# Side-chain chemistry of a minibinder against a CRISPR-associated protein

The site on this archaeal CRISPR-associated protein poses a problem of mixed chemistry. Methionines, isoleucines, prolines and aromatic rings lie alongside lysines, arginines and exposed backbone. A binder has to fit the nonpolar surface while accommodating polar groups that are costly to take out of water.

Target sequence: MKAYITMLGRSTWAMINAYYAVVMKKKYKPDEIYIFLEDTYQDKLPKAVRALEIISNTFGFSPKIEWRVIKEANFKEARREVEKLLRELKNKGAEIAIDITSGRKALVAGALVQGVPLKVDHVFYLALAEKDIQFANRPYMMIPLHAQKLEDFMEG

Starting binder, 76 residues: LLEALKAILGPETAITVLAKLRSLIVQILVALWDPDQGGKPLNKKEAEAIADDYLNNGDEEEIKRKIVDLYELLKK

All structures here, and all judgments of whether a substitution strengthens, weakens or preserves binding, are computed rather than measured. Each mutant is compared with the baseline, the best design up to that point, and only an improvement replaces it. Substitutions are always in the binder, and target residues are marked as such.

## 1. E62Q

Our model estimates that E62Q does not change binding. On helix 4, glutamate and glutamine both rest against target P144 and L145, and the amide adds a hydrogen bond to the L145 backbone. The negative charge appears dispensable, but the new bond brings no evident gain, so E62 stays.

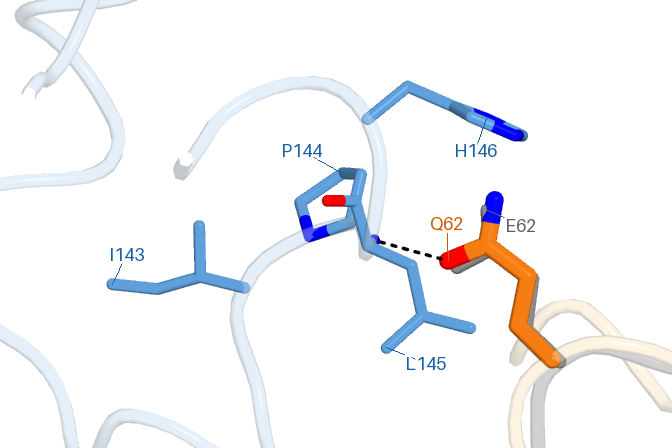
E62Q near target P144 and L145, with the old side chain gray, the new one orange and target residues blue. These views use one predicted model apiece and draw its polar contacts as dashes; the text goes by what most predictions agree on, which may be fewer bonds.

## 2. K66Y/L73V

With K66Y/L73V, the complex is predicted to form less readily. Binder K66, on helix 4, hydrogen-bonds to the backbone of target M141 and I143. Tyrosine reaches additional surface but gives up the bond to M141. The shorter V73 loses packing against target V23, K27 and K29, although its backbone bonds to K29. Either loss could be responsible.

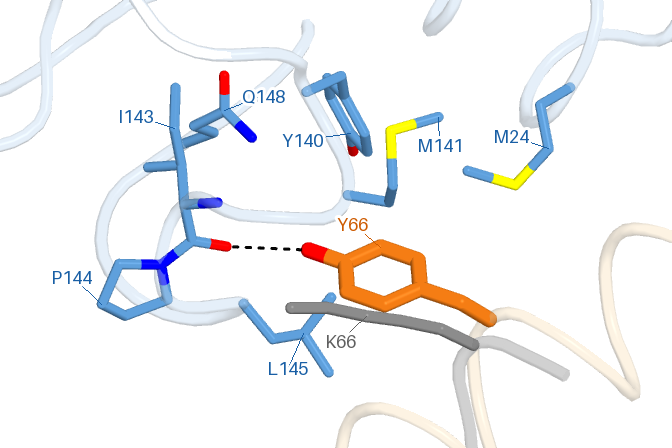
K66Y among target M24, Y140, M141, I143 and L145.

## 3. E62T/D69Y

E62T/D69Y seems to diminish the computed affinity. In the baseline, these helix 4 residues have different roles: E62 lies against target P144 and L145, while D69 only grazes target M24. The mutant cannot be placed reliably on the target, so contacts offer no explanation.

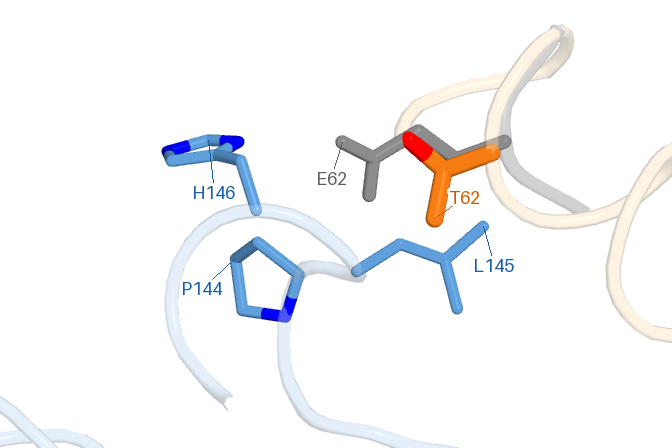
The site of E62T, beside target P144, L145 and H146.

## 4. L24R/L29V

With L24R/L29V, the binder is expected to hold the target far more loosely. On helix 2, L24 normally nestles among target Y20, T58 and M141, and L29 covers target P139. No dependable structure emerges for the mutant. Burying an arginine is a plausible cost, though shortening residue 29 may also contribute.

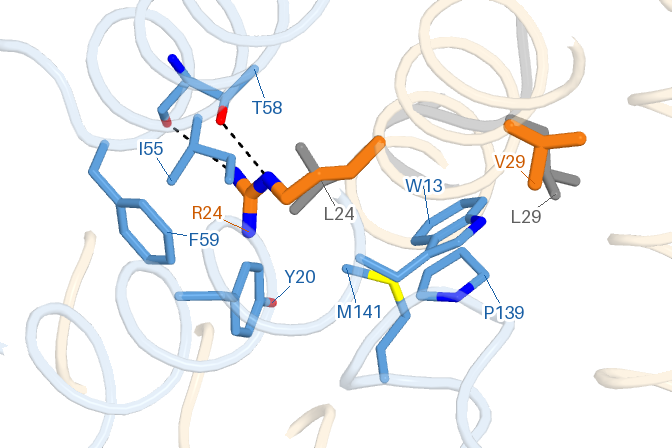
The sites of L24R/L29V, with target Y20, T58, P139 and M141.

## 5. I50Y/Y54W

The I50Y/Y54W mutant is predicted to bind about as well as the baseline. On helix 3, Y50 leans on target M142, which isoleucine hardly reaches. W54 covers target M141 and M142 but lacks tyrosine's hydrogen bond to the M141 backbone. Added packing may offset the lost bond, and neither substitution is kept.

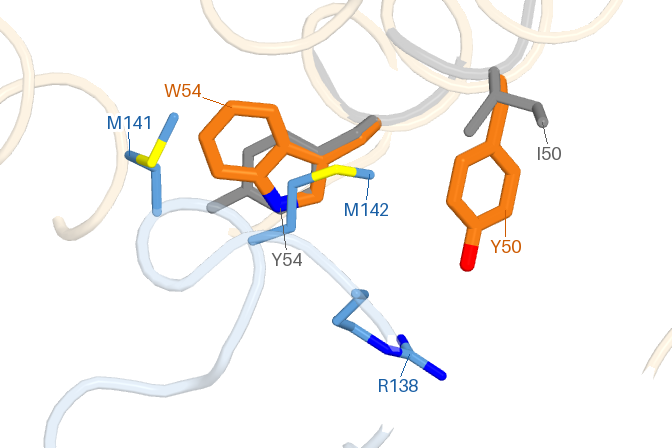
I50Y/Y54W beside target R138, M141 and M142.

## 6. L32K

Our model estimates that L32K diminishes binding. At the end of helix 2, leucine fits among target W13, I16, K47 and A51. Lysine gains a hydrogen bond to target T12 but leaves K47 and A51. The polar contact apparently cannot repay the loss of a well-seated hydrophobic side chain.

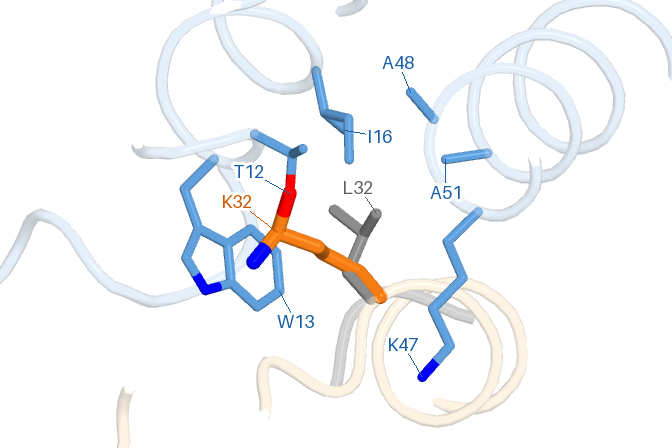
L32K among target T12, W13, I16, K47 and A51.

## 7. D34K/E62R

Upon D34K/E62R, the modelled complex forms far less readily. Binder D34 sits in a loop at the fringe of target K44 and K47, and E62 meets target P144 and L145. Turning both acids into bases may be unfavorable at a lysine-bordered site, but without a trustworthy structure this remains an inference.

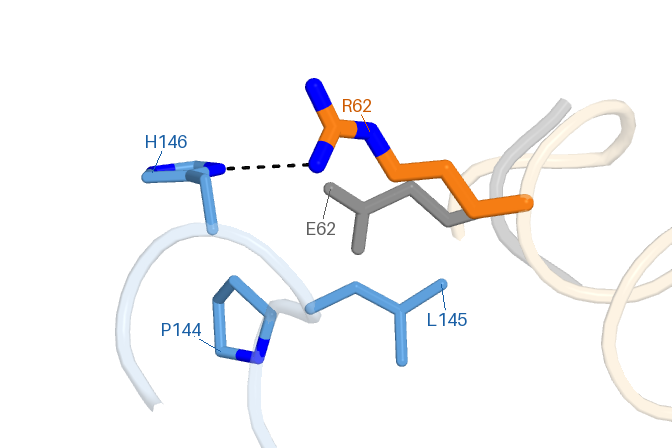
The site of E62R, near target P144, L145 and H146.

## 8. I25F

I25F seems to lower the predicted affinity. This helix 2 isoleucine presses against target M141 and M142, and the mutant has no reliable bound arrangement. Phenylalanine is also hydrophobic, so the likely difficulty is the size or shape of its ring.

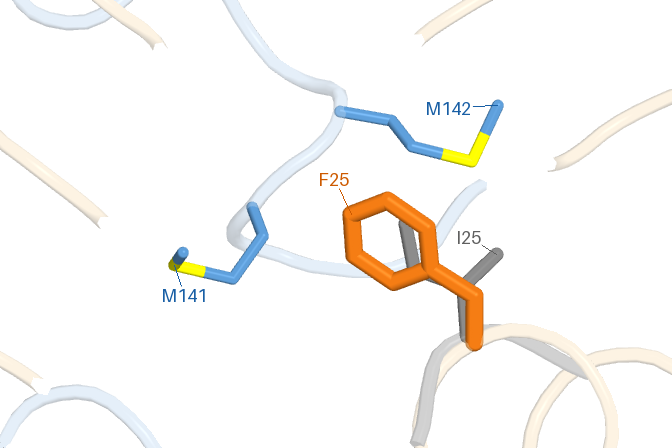
The site of I25F, facing target M141 and M142.

## 9. L73F

With L73F, the binder is computed to hold the target much as the baseline does. Both side chains reach from helix 4 to target V23, M24, K27, K29 and F59. This patch, which includes flexible lysines, appears to accept a ring without rewarding it, and L73 stays.

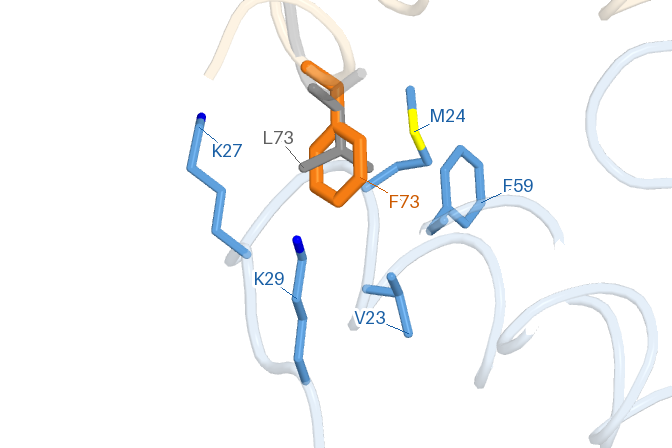
L73F against target V23, M24, K27, K29 and F59.

## 10. L21I/E62F

The L21I/E62F mutant is predicted to bind far worse. It moves a side-chain branch closer to the backbone of helix 2, opposite target M141, and replaces a polar group with a ring beside target P144 and L145. Either could disturb the fit, but the structure is too uncertain to tell.

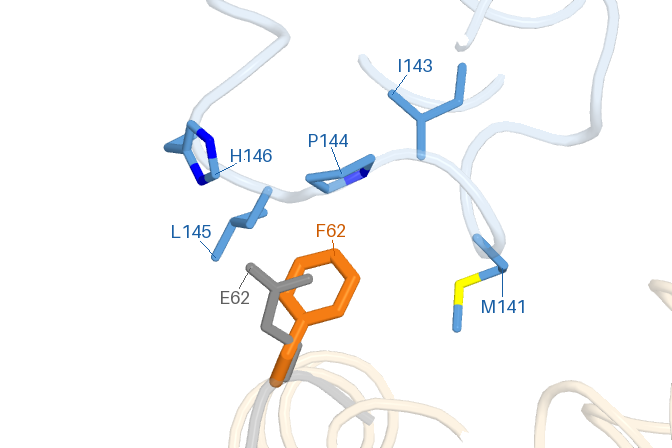
The site of E62F, with target M141, P144 and L145.

## 11. L24N

Our model estimates that L24N weakens binding. Asparagine hydrogen-bonds to target Y20 and T58 but loses leucine's contact with target M141. A new salt bridge between binder D69 and target K25 does not rescue it. As the arginine in mutant 4 also suggests, position 24 seems to need a nonpolar side chain, perhaps because polar groups must shed water to enter.

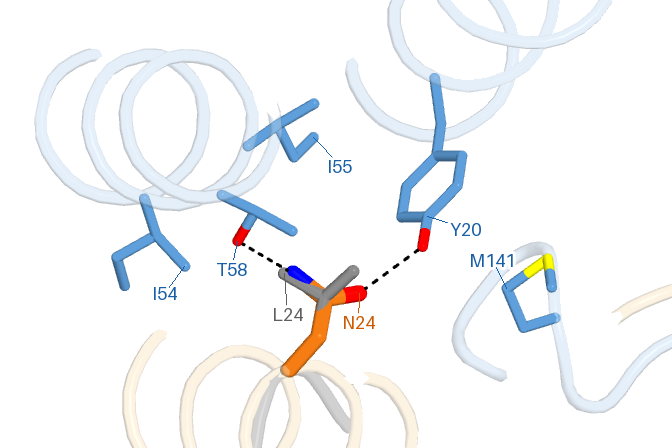
L24N among target Y20, T58 and M141.

## 12. D34G/K76Q

With D34G/K76Q, the complex is predicted to form far more readily. The binder's terminal K76 holds a positive charge close to target K27, whereas neutral glutamine settles against that lysine. G34 makes no persistent target contact, though glycine may let its loop bend more easily. Binder E62 also gains a hydrogen bond to the backbone of target L145.

Relief of repulsion is a reasonable explanation, but neither substitution is tested alone. Both enter the baseline.

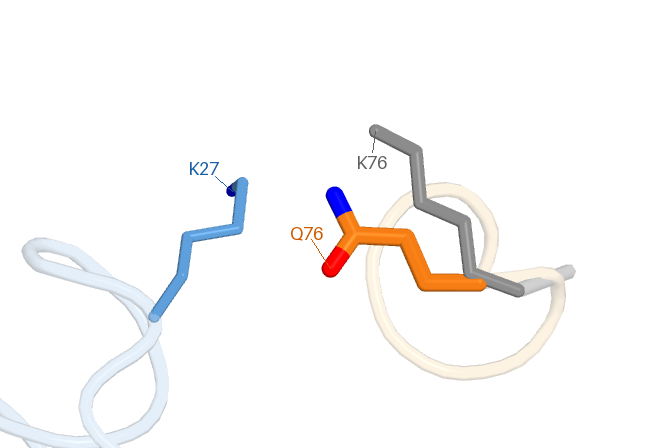
K76Q beside target K27.

## 13. I25Y/E62I

I25Y/E62I seems to diminish the computed affinity sharply, leaving no credible bound structure. Tyrosine puts a ring opposite target M141 and M142, as in mutant 8, and may face the same difficulty of fit. Isoleucine at 62 also has no polar side chain to bond to the backbone of target L145.

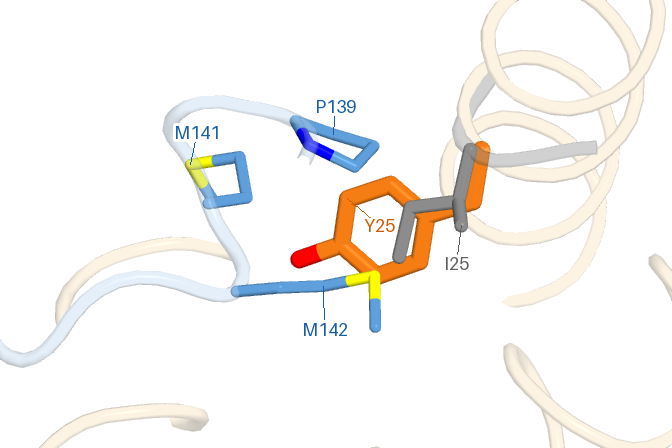
The site of I25Y, near target P139, M141 and M142.

## 14. D36K/P41L

With D36K/P41L, the binder is expected to hold the target about as tightly as the baseline. Loop residue 36 loses its salt bridge to target K44 and now only brushes target K47, while residue 41 has no lasting contact in either form. The bridge appears dispensable, at least in this pairing. The baseline is unchanged.

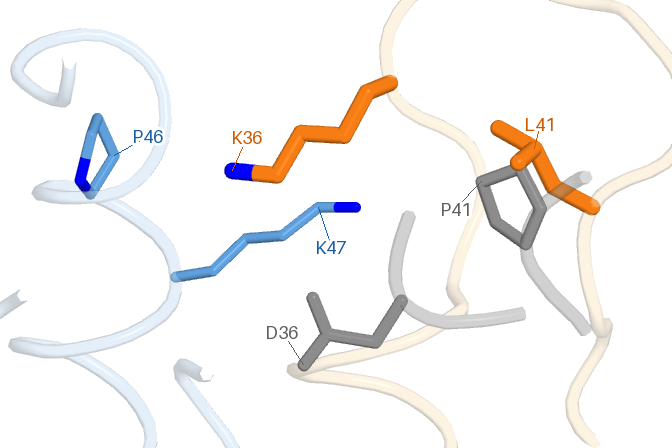
D36K/P41L with target P46 and K47, the old binder superimposed on the new pose.

## 15. L32R/L73V

The L32R/L73V mutant is predicted to bind far worse. Arginine bonds to target T12 but abandons target I16, K47 and A51, and valine no longer reaches target V23 or K29. The salt bridge from binder D36 to target K44 also disappears. These losses echo mutants 6 and 2, and suggest poorer packing from both helices.

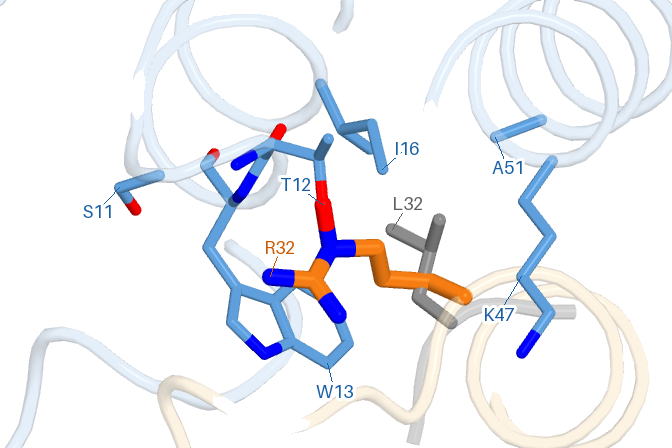
L32R with target T12, W13, I16, K47 and A51.

## 16. A31D

Our model estimates that A31D greatly diminishes binding. On helix 2, alanine only skims target K47, R50 and I54, whereas aspartate forms a salt bridge with R50. Elsewhere, binder E62 loses touch with target P144. The contacts do not explain so large a drop. The cost of dehydrating aspartate and its low helix propensity are possible causes.

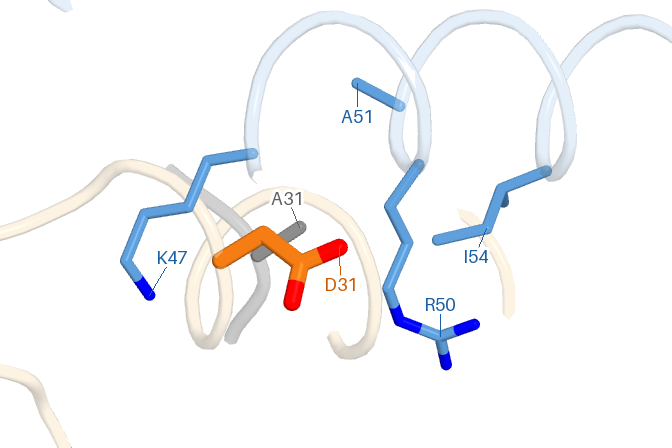
A31D near target K47, R50 and I54.

## 17. Q37D

Upon Q37D, the modelled complex forms about as readily. The loop glutamine scarcely meets target W13 and N137, while aspartate lies against both and hydrogen-bonds to them. These bonds may simply replace bonds to water, and Q37 is retained.

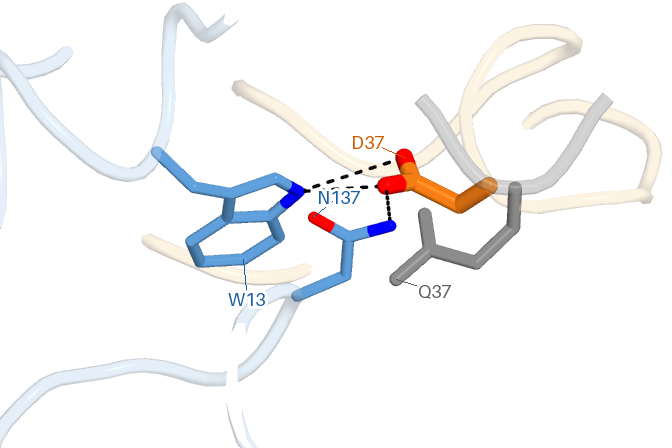
Q37D beside target W13 and N137.

## 18. I28L

I28L seems to enhance the predicted affinity. This helix 2 residue keeps its contacts with target I55 and P139, releases target W13, and now reaches target A51, I54 and M141. The two side chains are isomers, so the gain probably reflects a better-matched shape, perhaps helped by leucine's preference for helices. L28 joins the baseline.

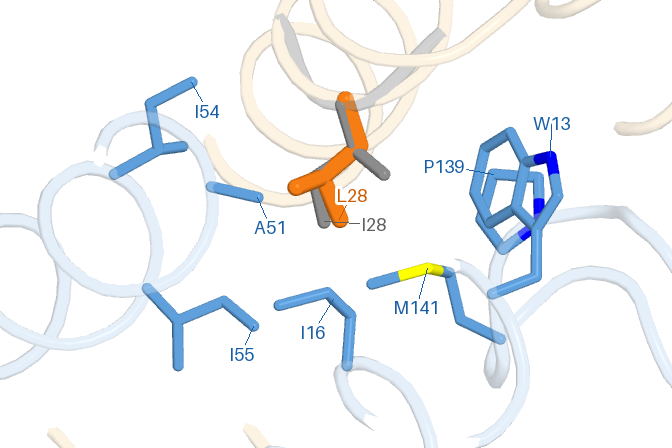
I28L among target W13, A51, I54, I55, P139 and M141.

## 19. L21F/L70F

With L21F/L70F, the binder is computed to hold the target more tightly. F21 stays on target M141, while F70, on helix 4, keeps target F59 and exchanges target M24 for T58. Aromatic rings often pair well with methionine and with other rings, which may account for the gain.

Other contacts shift too: binder L24 gains target I55, for example, while binder L28 loses target M141. Neither substitution can be credited alone, and both are kept.

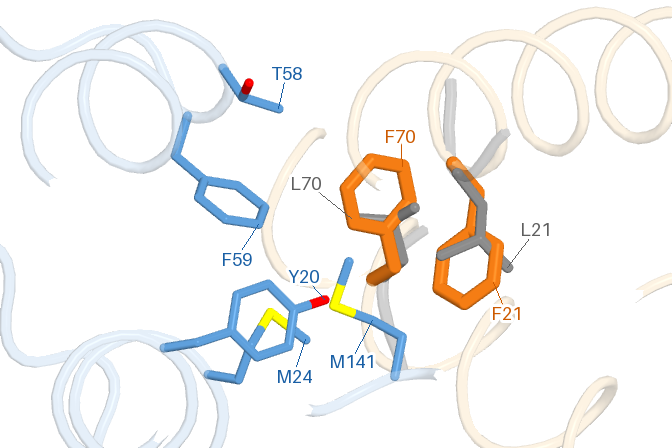
L21F/L70F with target M24, T58, F59 and M141.

## What the target wants from a binder

The best design of the series carries L21F/I28L/D34G/L70F/K76Q and is predicted to bind far better than the start.

Final sequence: LLEALKAILGPETAITVLAKFRSLIVQLLVALWGPDQGGKPLNKKEAEAIADDYLNNGDEEEIKRKIVDFYELLKQ

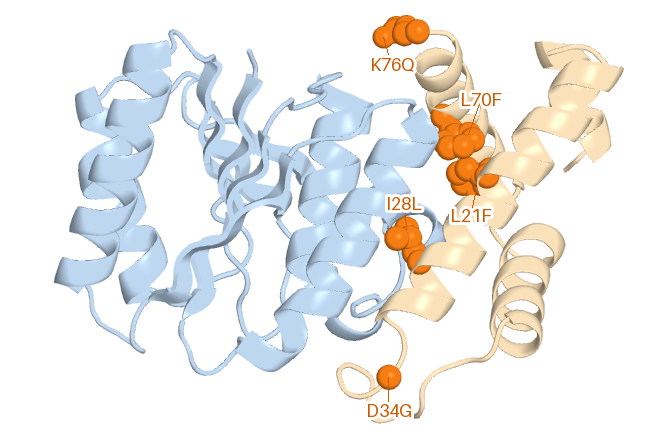
The final complex, with the target pale blue, the binder pale orange and side chains that differ from the start as orange spheres.

The predictions favor a closely fitted hydrophobic face on binder helix 2. Leucine suits position 24 against target Y20 and M141, position 28 between target I55 and P139, and position 32 against target W13 and I16. Shape matters within this face: isoleucine is preferred to a ring at 25, while phenylalanine at 21 does well when paired with phenylalanine at 70.

On helix 4, the favored design covers target F59 with large nonpolar residues at 70, 73 and 74, and either leucine or phenylalanine serves at 73. Binder Y54, E62 and K66 supply hydrogen bonds to the target backbone at M141, I143 and L145, with glutamine an acceptable alternative at 62. A neutral residue 76 beside target K27 is favored in combination with glycine at 34.

The predictions argue against polar or charged side chains at binder positions 24 and 32, aromatic rings at 25 and aspartate at 31. Valine at 73 and the other replacements at 62 are suspect, though they appear only in pairs. An added hydrogen bond or salt bridge is not sufficient reason to expect tighter binding, especially when it comes at the expense of nonpolar packing.